The target was a DUF2283 domain-containing protein from Methanobrevibacter.

Target sequence: MKSKDKIFEVEYFYNESIDTLGIKVKRDFQYGQTVEMDEGILLDFDIDNVPTALELLNASEKLSVPKESFEKMHCFNMKVCVDKDSILMCAIFGFMIPNKDDEYELNYFIENNFDFVPTETELVIV

Starting nanobody, numbered sequentially along the chain: EVQLVESGGGLVKPGGSLRLSCAASGFTFSDYPMAWFRQAPGKEREFVSKISDGGSTSYADSVKGRFTISRDNAKNSLYLQMNSLRAEDTAVYYCARAEDGFIAAIDIWGQGTLVTVSS

Here is the predicted structure of the unmutated complex.
């Protein structure tokens, strides 16, 4: 049984011109590779195969929120669990939407065909 | 001055091939991940492919198996080999510098090169 590897603080960027929400660890890293968890859901890893970023293409449509919602994201929590056979990602987003705050959840599971060492990583805002 | 200049676009029939090139200047090309995006008329730009400074590649599912990204650090050049082209591949293709390997923080774009796939 693998213990939780690390918890990293993140920052986020929204690129409106391509409707892309990027959430990246604040620590220094060297980019290694990207794994697509589902269409337009990209999970980045550093050269040591530690998760470093989540990128949502067409983010406003994926989350069913107006694009302006990405100006004030007040919480984010993502857990990435890498086992010998699988990569699991569960992410929760909280936006300050006019009238009400809402939480949004994405869960994805793929086969681990990438010689990644089993780990557990958590990315959080604040 | 940092610049990215694309070339190689043109008209091609479905099933055909094109090779796009992107000449980079004004920065240490070998230190940066690079990417290709495309924009069809009336649509937002979409991710096509990216390549790390170490040569690791990633592709959008829609192009996987048909497109190949590559780089030649000695020539400060990024390439996109496009095979088995389809009408839906019609778009302006953009070269981009992807700081720290993530798309949302792209800071430099080329001017684009038009690819038209027409039956």
């Amino acid at each position: 049984m693998k213990s939780k590897d690390k918890i990293f603080e993140v920052e986020y960027f929204y690129n409106e011109s391509i409707d892309t929400l990027g959430i990246k660890v604040k620590r220094d890293f060297q980019y290694g590779q990207t794994v697509e968890m589902d269409e337009g859901i990209l999970l980045d890893f550093d050269i040591d195969n530690v998760p470093t970023a989540l990128e949502l293409l067409n983010a406003s449509e994926k989350l069913s929120v107006p694009k302006e919602s990405f100006e004030k994201m007040h919480c984010f929590n993502m857990k990435v669990c890498v086992d010998k056979d699988s990569i699991l990602m569960c992410a929760i987003f909280g936006f300050m939407i006019p009238n009400k705050d809402d939480e949004y959840e994405l869960n994805y599971f793929i086969e681990n065909n990438f010689d990644f060492v089993p780990t557990e990583t958590e990315l959080v805002i604040v | 001055e940092v610049q990215l200049v694309e070339s190689g676009g043109g008209l091609v029939k479905p099933g055909g091939s094109l090779r796009l090139s992107c000449a980079a200047s004004g920065f240490t090309f070998s230190d940066y991940p690079m990417a290709w995006f495309r924009q069809a008329p009336g649509k937002e730009r979409e991710f096509v492919s990216k390549i790390s400074d170490g040569g690791s590649t990633s592709y959008a599912d829609s192009v996987k198996g048909r497109f190949t990204i590559s780089r030649d650090n000695a020539k400060n050049s990024l390439y996109l080999q496009m095979n088995s082209l389809r009408a839906e591949d019609t778009a302006v293709y953009y070269c981009a510098r992807a700081e720290d390997g993530f798309i949302a923080a792209i800071d430099i774009w080329g001017q684009g090169t038009l690819v038209t796939v027409s039956s």

All structures and binding outcomes described here came from computational prediction, and none was measured.

Following mutation of binder Asp100 to Pro and Ile103 to Thr, both in CDR3, predicted affinity decreased sharply relative to the starting design. Asp100 had formed a salt bridge with target Lys24, while Ile103 had packed against target Glu55 and made a backbone hydrogen bond to it. The variant could not be placed reliably on the target. Proline may have distorted the loop, or threonine may have offered too little nonpolar surface. The starting sequence remained the working design.

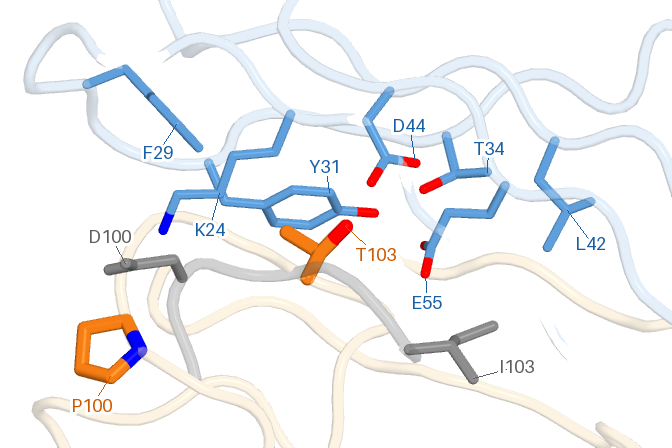
Asp100 to Pro and Ile103 to Thr, overlaid on the earlier pose near target Lys24 and Glu55, with old side chains in gray, new ones in orange and target residues in blue. Only one of the repeated predictions is pictured each time, with dashes for its possible hydrogen bonds; the text follows the consensus of the predictions, so the two can differ.

Given binder Asp100 to Tyr alone, predicted binding stayed level. The salt bridge to target Lys24 disappeared and the tyrosine found no stable partner, although binder Ser56 gained contact with target Tyr31. The salt bridge therefore appeared dispensable. The mutation was not retained.

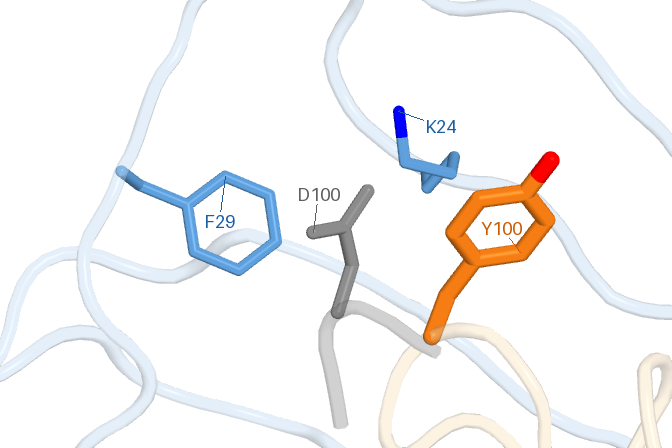
Asp100 to Tyr, with target Lys24 and Phe29.

Judged against the working design, binder Ile103 to Tyr diminished predicted binding. Tyrosine kept both the packing and the backbone hydrogen bond with target Glu55 and also reached target Leu42, while binder Ala104 gained contact with target Phe13. These added contacts did not explain the decline, and Ile103 was kept.

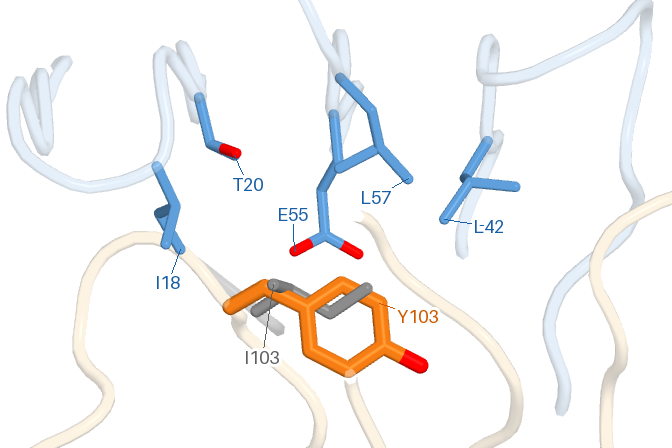
Ile103 to Tyr, with target Leu42, Glu55 and Leu57.

The variant combining Lys50 to Glu in CDR2 with Phe102 to Trp in CDR3 was predicted to bind far less tightly than the working design. Binder Lys50 had hydrogen bonded to target Thr34 and formed salt bridges with target Asp44 and Glu55, and Phe102 had rested against target Phe13, Lys24 and Glu55. No dependable binding orientation emerged, and the variant was discarded. A glutamate facing two carboxylates would probably be repelled, although the bulkier tryptophan may also have contributed.

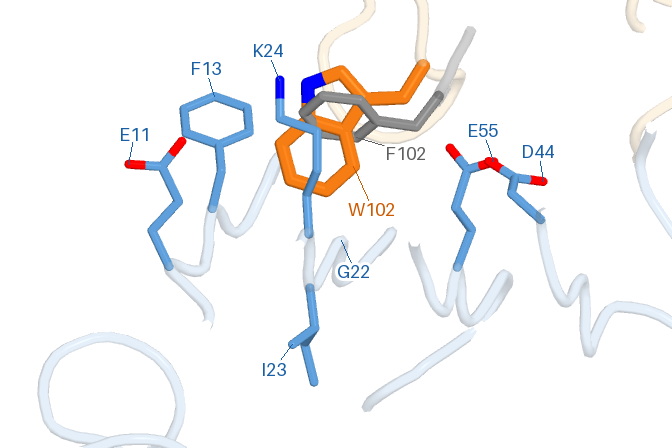
Phe102 to Trp, with target Phe13, Lys24 and Glu55.

With Ala104 to His in CDR3, the binder was expected to bind much less tightly. Alanine had made a backbone hydrogen bond to target Glu55, whereas the position of the histidine variant on the target was uncertain. A backbone lying so close to a target strand plausibly left little room for a ring. Ala104 was kept.

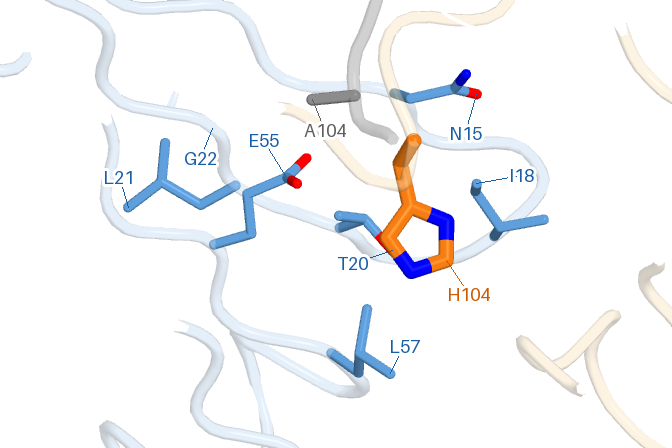
Ala104 to His, overlaid on the earlier pose near target Thr20, Gly22 and Glu55.

Modelled affinity following binder Ile103 to Asn fell far below that of the working design. The complex was too uncertain to show whether the packing and backbone bond with target Glu55 survived. Because asparagine is close to isoleucine in size but polar, this rejected mutation suggested that the position needed a nonpolar side chain, perhaps also one with isoleucine's preference for an extended backbone.

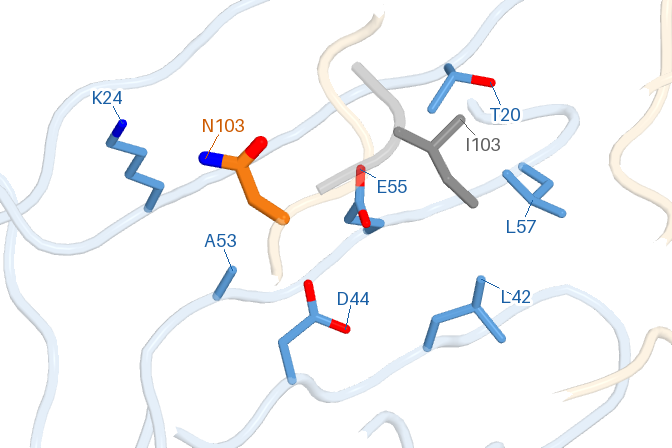
Ile103 to Asn, overlaid on the earlier pose near target Leu42, Glu55 and Leu57.

Given binder Ile103 to Thr together with Ala104 to Val, predicted binding dropped. Both original residues had made backbone hydrogen bonds to target Glu55, and the variant had no well-defined placement. Added polarity at 103 or added bulk at 104 could have disturbed this segment, but the effects could not be separated. Neither mutation was adopted.

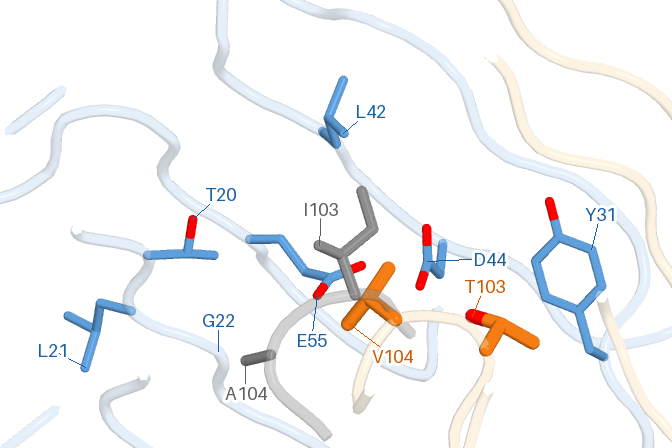
Ile103 to Thr and Ala104 to Val, overlaid on the earlier pose near target Thr20, Leu42 and Glu55.

Judged against the working design, Ser58 to Asn in CDR2 conferred essentially no change in predicted binding. Serine had only grazed target Tyr31 and Thr34. Asparagine settled against Thr34, but binder framework residue Phe47 lost contact with target Leu42, so the gain and loss may have cancelled. Ser58 was kept.

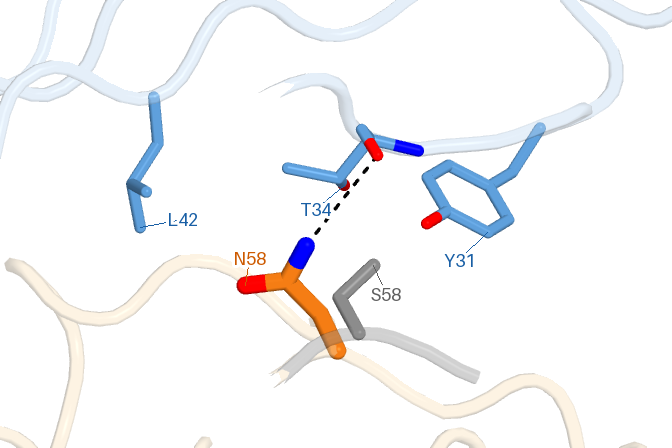
Ser58 to Asn, with target Tyr31, Thr34 and Leu42.

The variant carrying Pro33 to Asn in CDR1 and Phe102 to Leu in CDR3 was predicted to bind more tightly than the working design. Neither residue at position 33 made a persistent target contact. Leu102 preserved the phenylalanine's contacts with target Phe13, Lys24 and Glu55 and added Gly22. Elsewhere, binder Ser56 met target Tyr31 and binder Ala104 met target Thr20. The smaller leucine may have let the loop sit closer, though an indirect effect of replacing the proline was also possible. Both mutations entered the working design.

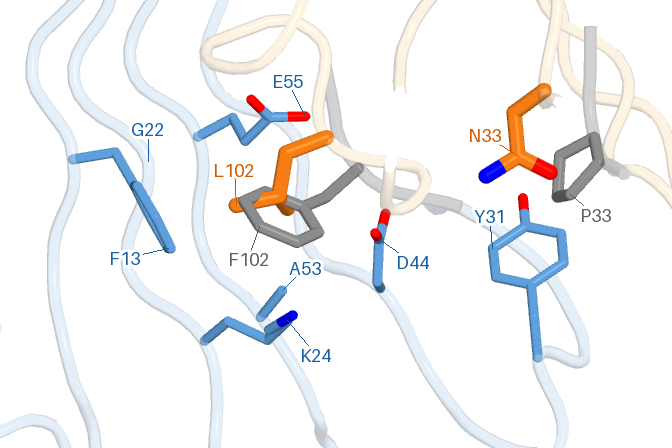
Pro33 to Asn and Phe102 to Leu, with target Phe13, Gly22, Lys24, Tyr31 and Glu55.

With Ala98 to Leu and Ala105 to Leu, both in CDR3, the binder was expected to bind more tightly. Neither alanine had engaged the target consistently, nor did Leu98, but Leu105 packed against target Phe13. Binder Ser56 gained a hydrogen bond to the backbone of target Gly32, and binder Glu44 no longer lay near the like charge of target Glu61. The salt bridge from binder Asp100 to target Lys24 was lost, as was a backbone hydrogen bond from binder Ile106 to target Asn15. Covering an aromatic ring with leucine was a plausible source of the gain, although it was not tested alone. Both mutations were carried forward.

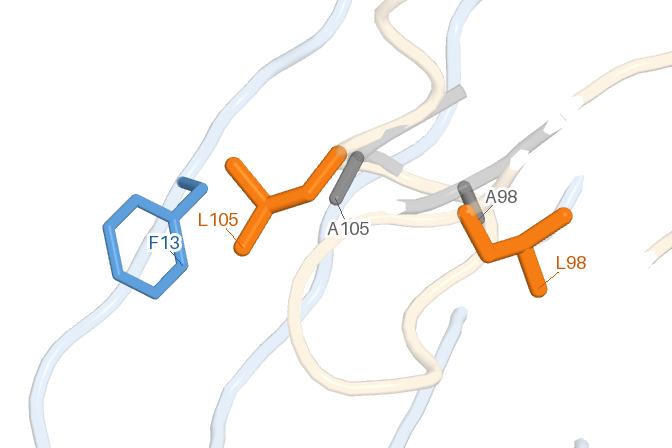
Ala98 to Leu and Ala105 to Leu, with target Phe13.

Following binder Leu102 to Ser and Leu105 to Lys, computed affinity decreased relative to the new working design. Position 102 exchanged its packing against target Phe13, Lys24 and Glu55 for a hydrogen bond to Glu55, while Lys105 still lay against Phe13. Binder Asp100 recovered its salt bridge, but binder Ala104 lost its contact with Phe13 and its backbone bond to Glu55. The polar gains apparently did not compensate for these losses, and the variant was set aside.

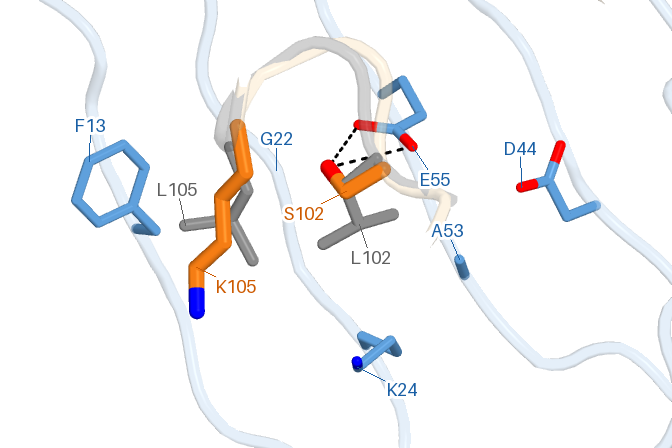
Leu102 to Ser and Leu105 to Lys, with target Phe13, Lys24 and Glu55.

Given binder Ala104 to Thr and Leu105 to Lys, predicted binding dropped steeply. Threonine retained alanine's packing against target Phe13 and Thr20 and its backbone bonds to target Asn15 and Glu55. It also touched target Tyr14 and Gly22 and hydrogen bonded to Glu55 and the Gly22 backbone. Lys105 remained on Phe13, while binder Ser56 left target Tyr31. The richer contacts did not account for the result. Confining a larger polar group at 104, or placing a charge beside the aromatic ring, may have been costly. Neither mutation was kept.

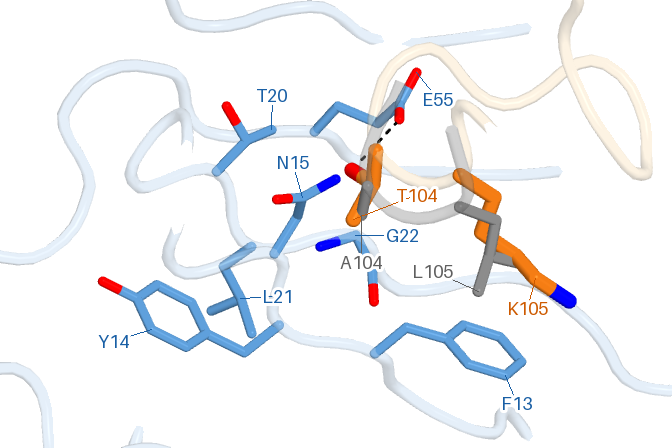
Ala104 to Thr and Leu105 to Lys, with target Phe13, Tyr14, Asn15, Thr20, Gly22 and Glu55.

Judged against the working design, binder Asp100 to Tyr conferred improved predicted binding. In this background the aspartate had merely rested against target Lys24. Tyrosine packed against both Lys24 and target Phe29 and hydrogen bonded to target Asp28, a setting suited to a ring with a polar tip. Binder Asn33, Leu102 and Leu105 gained contacts with target Tyr31, Ala53 and Lys24, respectively, while binder Phe47 parted from target Leu57 and binder Ser56 from target Tyr31 and Gly32. The same mutation had earlier been neutral, suggesting that the intervening changes had repositioned the loop or left less to lose by removing aspartate. Tyr100 joined the working design.

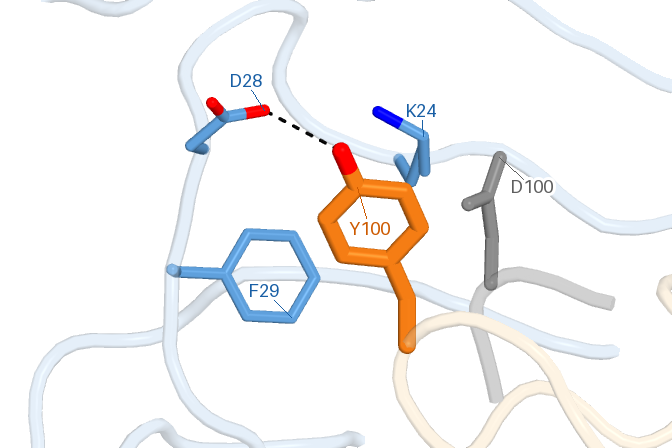
Asp100 to Tyr, with target Lys24, Asp28 and Phe29.

The variant reverting binder Tyr100 to Asp and Leu105 to Ala was predicted to bind far less tightly than the working design. Aspartate made only a backbone hydrogen bond to target Lys24 in place of tyrosine's contacts, and alanine gave up leucine's packing against target Phe13 and Lys24. Binder Phe47 and Leu102 regained some packing, but binder Asn33 and Arg45 lost target Tyr31 and Ile18, respectively, and a salt bridge between binder Lys64 and target Glu36 broke. The result supported the joint value of Tyr100 and Leu105, and both were retained.

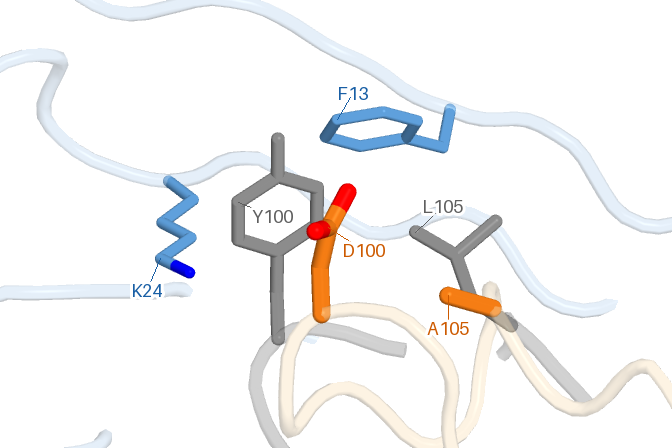
Tyr100 to Asp and Leu105 to Ala, with the earlier binder overlaid on the new pose near target Phe13 and Lys24.

With Leu102 to Met and Ala104 to Gln, the binder was expected to bind much less tightly. Methionine kept leucine's contacts with target Lys24, Ala53 and Glu55 and added Gly22. Glutamine lay against target Phe13, Asn15 and Gly22 but lacked alanine's contact with target Thr20 and its backbone bonds to Asn15 and Glu55. The longer side chain at 104 may have displaced the backbone, although a cost from methionine was not excluded. The working design was unchanged.

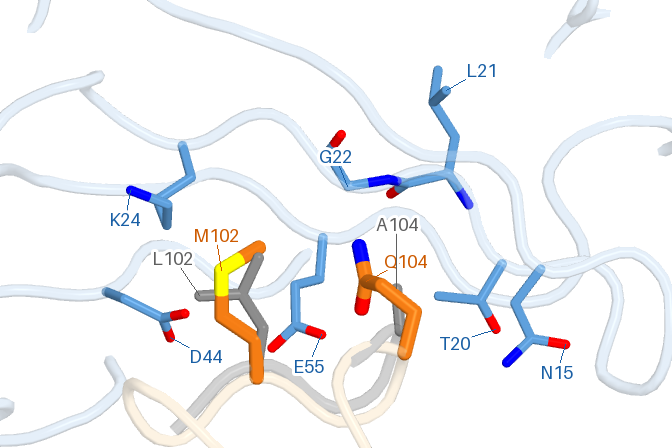
Leu102 to Met and Ala104 to Gln, with target Asn15, Thr20, Gly22, Lys24 and Glu55.

Following binder Leu102 to Pro and Leu105 to Pro, predicted affinity decreased greatly from that of the working design. Between them the leucines had covered target Phe13, Lys24, Ala53 and Glu55, and no reliable complex was obtained after their replacement. Proline restricts the backbone and lacks an amide hydrogen, so placing it on both sides of binder residues 103 and 104 could have disrupted their hydrogen bonding as well as reducing packing. The variant was discarded.

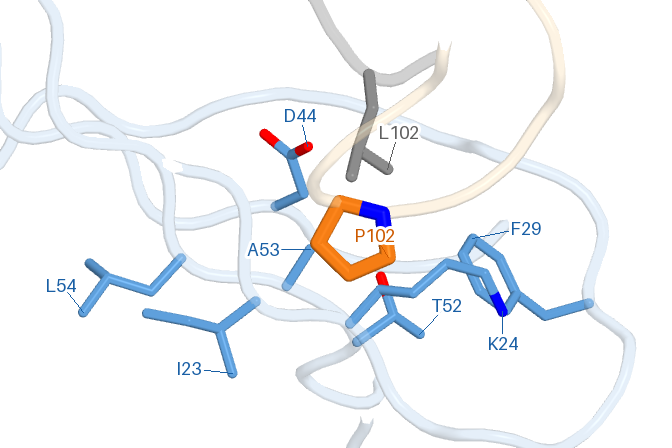
Leu102 to Pro, overlaid on the earlier pose near target Lys24, Asp44 and Ala53.

Given binder Leu102 to Gln alone, modelled binding dropped. Glutamine hydrogen bonded to target Asp44 and still touched target Glu55, but no longer packed against target Lys24 or Ala53. This single mutation suggested that nonpolar contact was worth more here than a new hydrogen bond, in agreement with the serine-containing variant. Leu102 was kept.

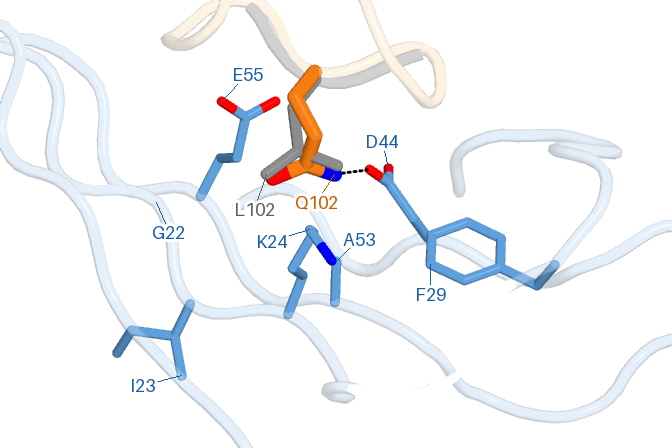
Leu102 to Gln, with target Lys24, Asp44, Ala53 and Glu55.

The best design overall carried Pro33 to Asn, Ala98 to Leu, Asp100 to Tyr, Phe102 to Leu and Ala105 to Leu. It was predicted to bind far more tightly than the starting nanobody, and its interface was modelled with confidence.

Final sequence: EVQLVESGGGLVKPGGSLRLSCAASGFTFSDYNMAWFRQAPGKEREFVSKISDGGSTSYADSVKGRFTISRDNAKNSLYLQMNSLRAEDTAVYYCARLEYGLIALIDIWGQGTLVTVSS

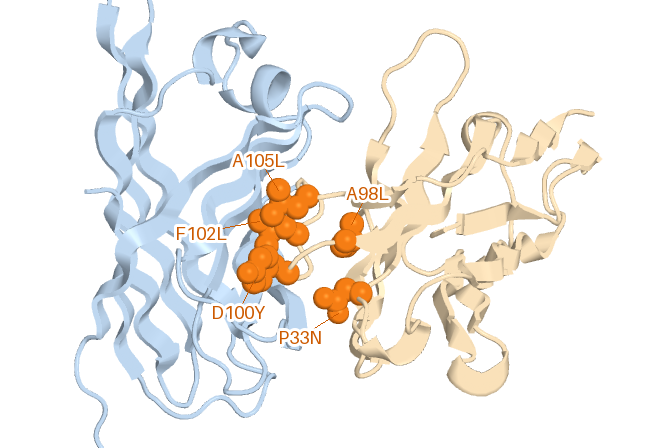
The final complex, with the target in pale blue, the binder in pale orange and side chains differing from the start as orange spheres.

Taken together, the predictions favored a binder whose CDR3 lay close along the target's strands, with backbone hydrogen bonds from positions 103 and 104 to target Glu55 and from 104 to target Asn15. Isoleucine was preferred at 103 and alanine at 104, where every variant with a larger residue fared worse. Around this core, they favored leucine at 102 against target Lys24, Ala53 and Glu55, leucine at 105 against target Phe13 and Lys24 and, once the other mutations were present, tyrosine at 100 beside target Asp28 and Phe29. The separate contributions of binder Asn33 and Leu98 were not established.

Outside CDR3, the favored design kept a positive charge at binder Lys50 facing target Asp44, paired binder Glu44 and Lys64 with target Lys67 and Glu36, respectively, and packed binder Phe37 and Arg45 against target Ile18 and binder Asn33 and Ser52 against target Tyr31. The predictions disfavored polar residues at binder positions 102 and 103, tyrosine at 103 and added bulk at 104, even when these made more contacts. On the evidence of paired mutations only, they also argued against prolines in this stretch of CDR3, lysine at 105 and a negative charge at 50.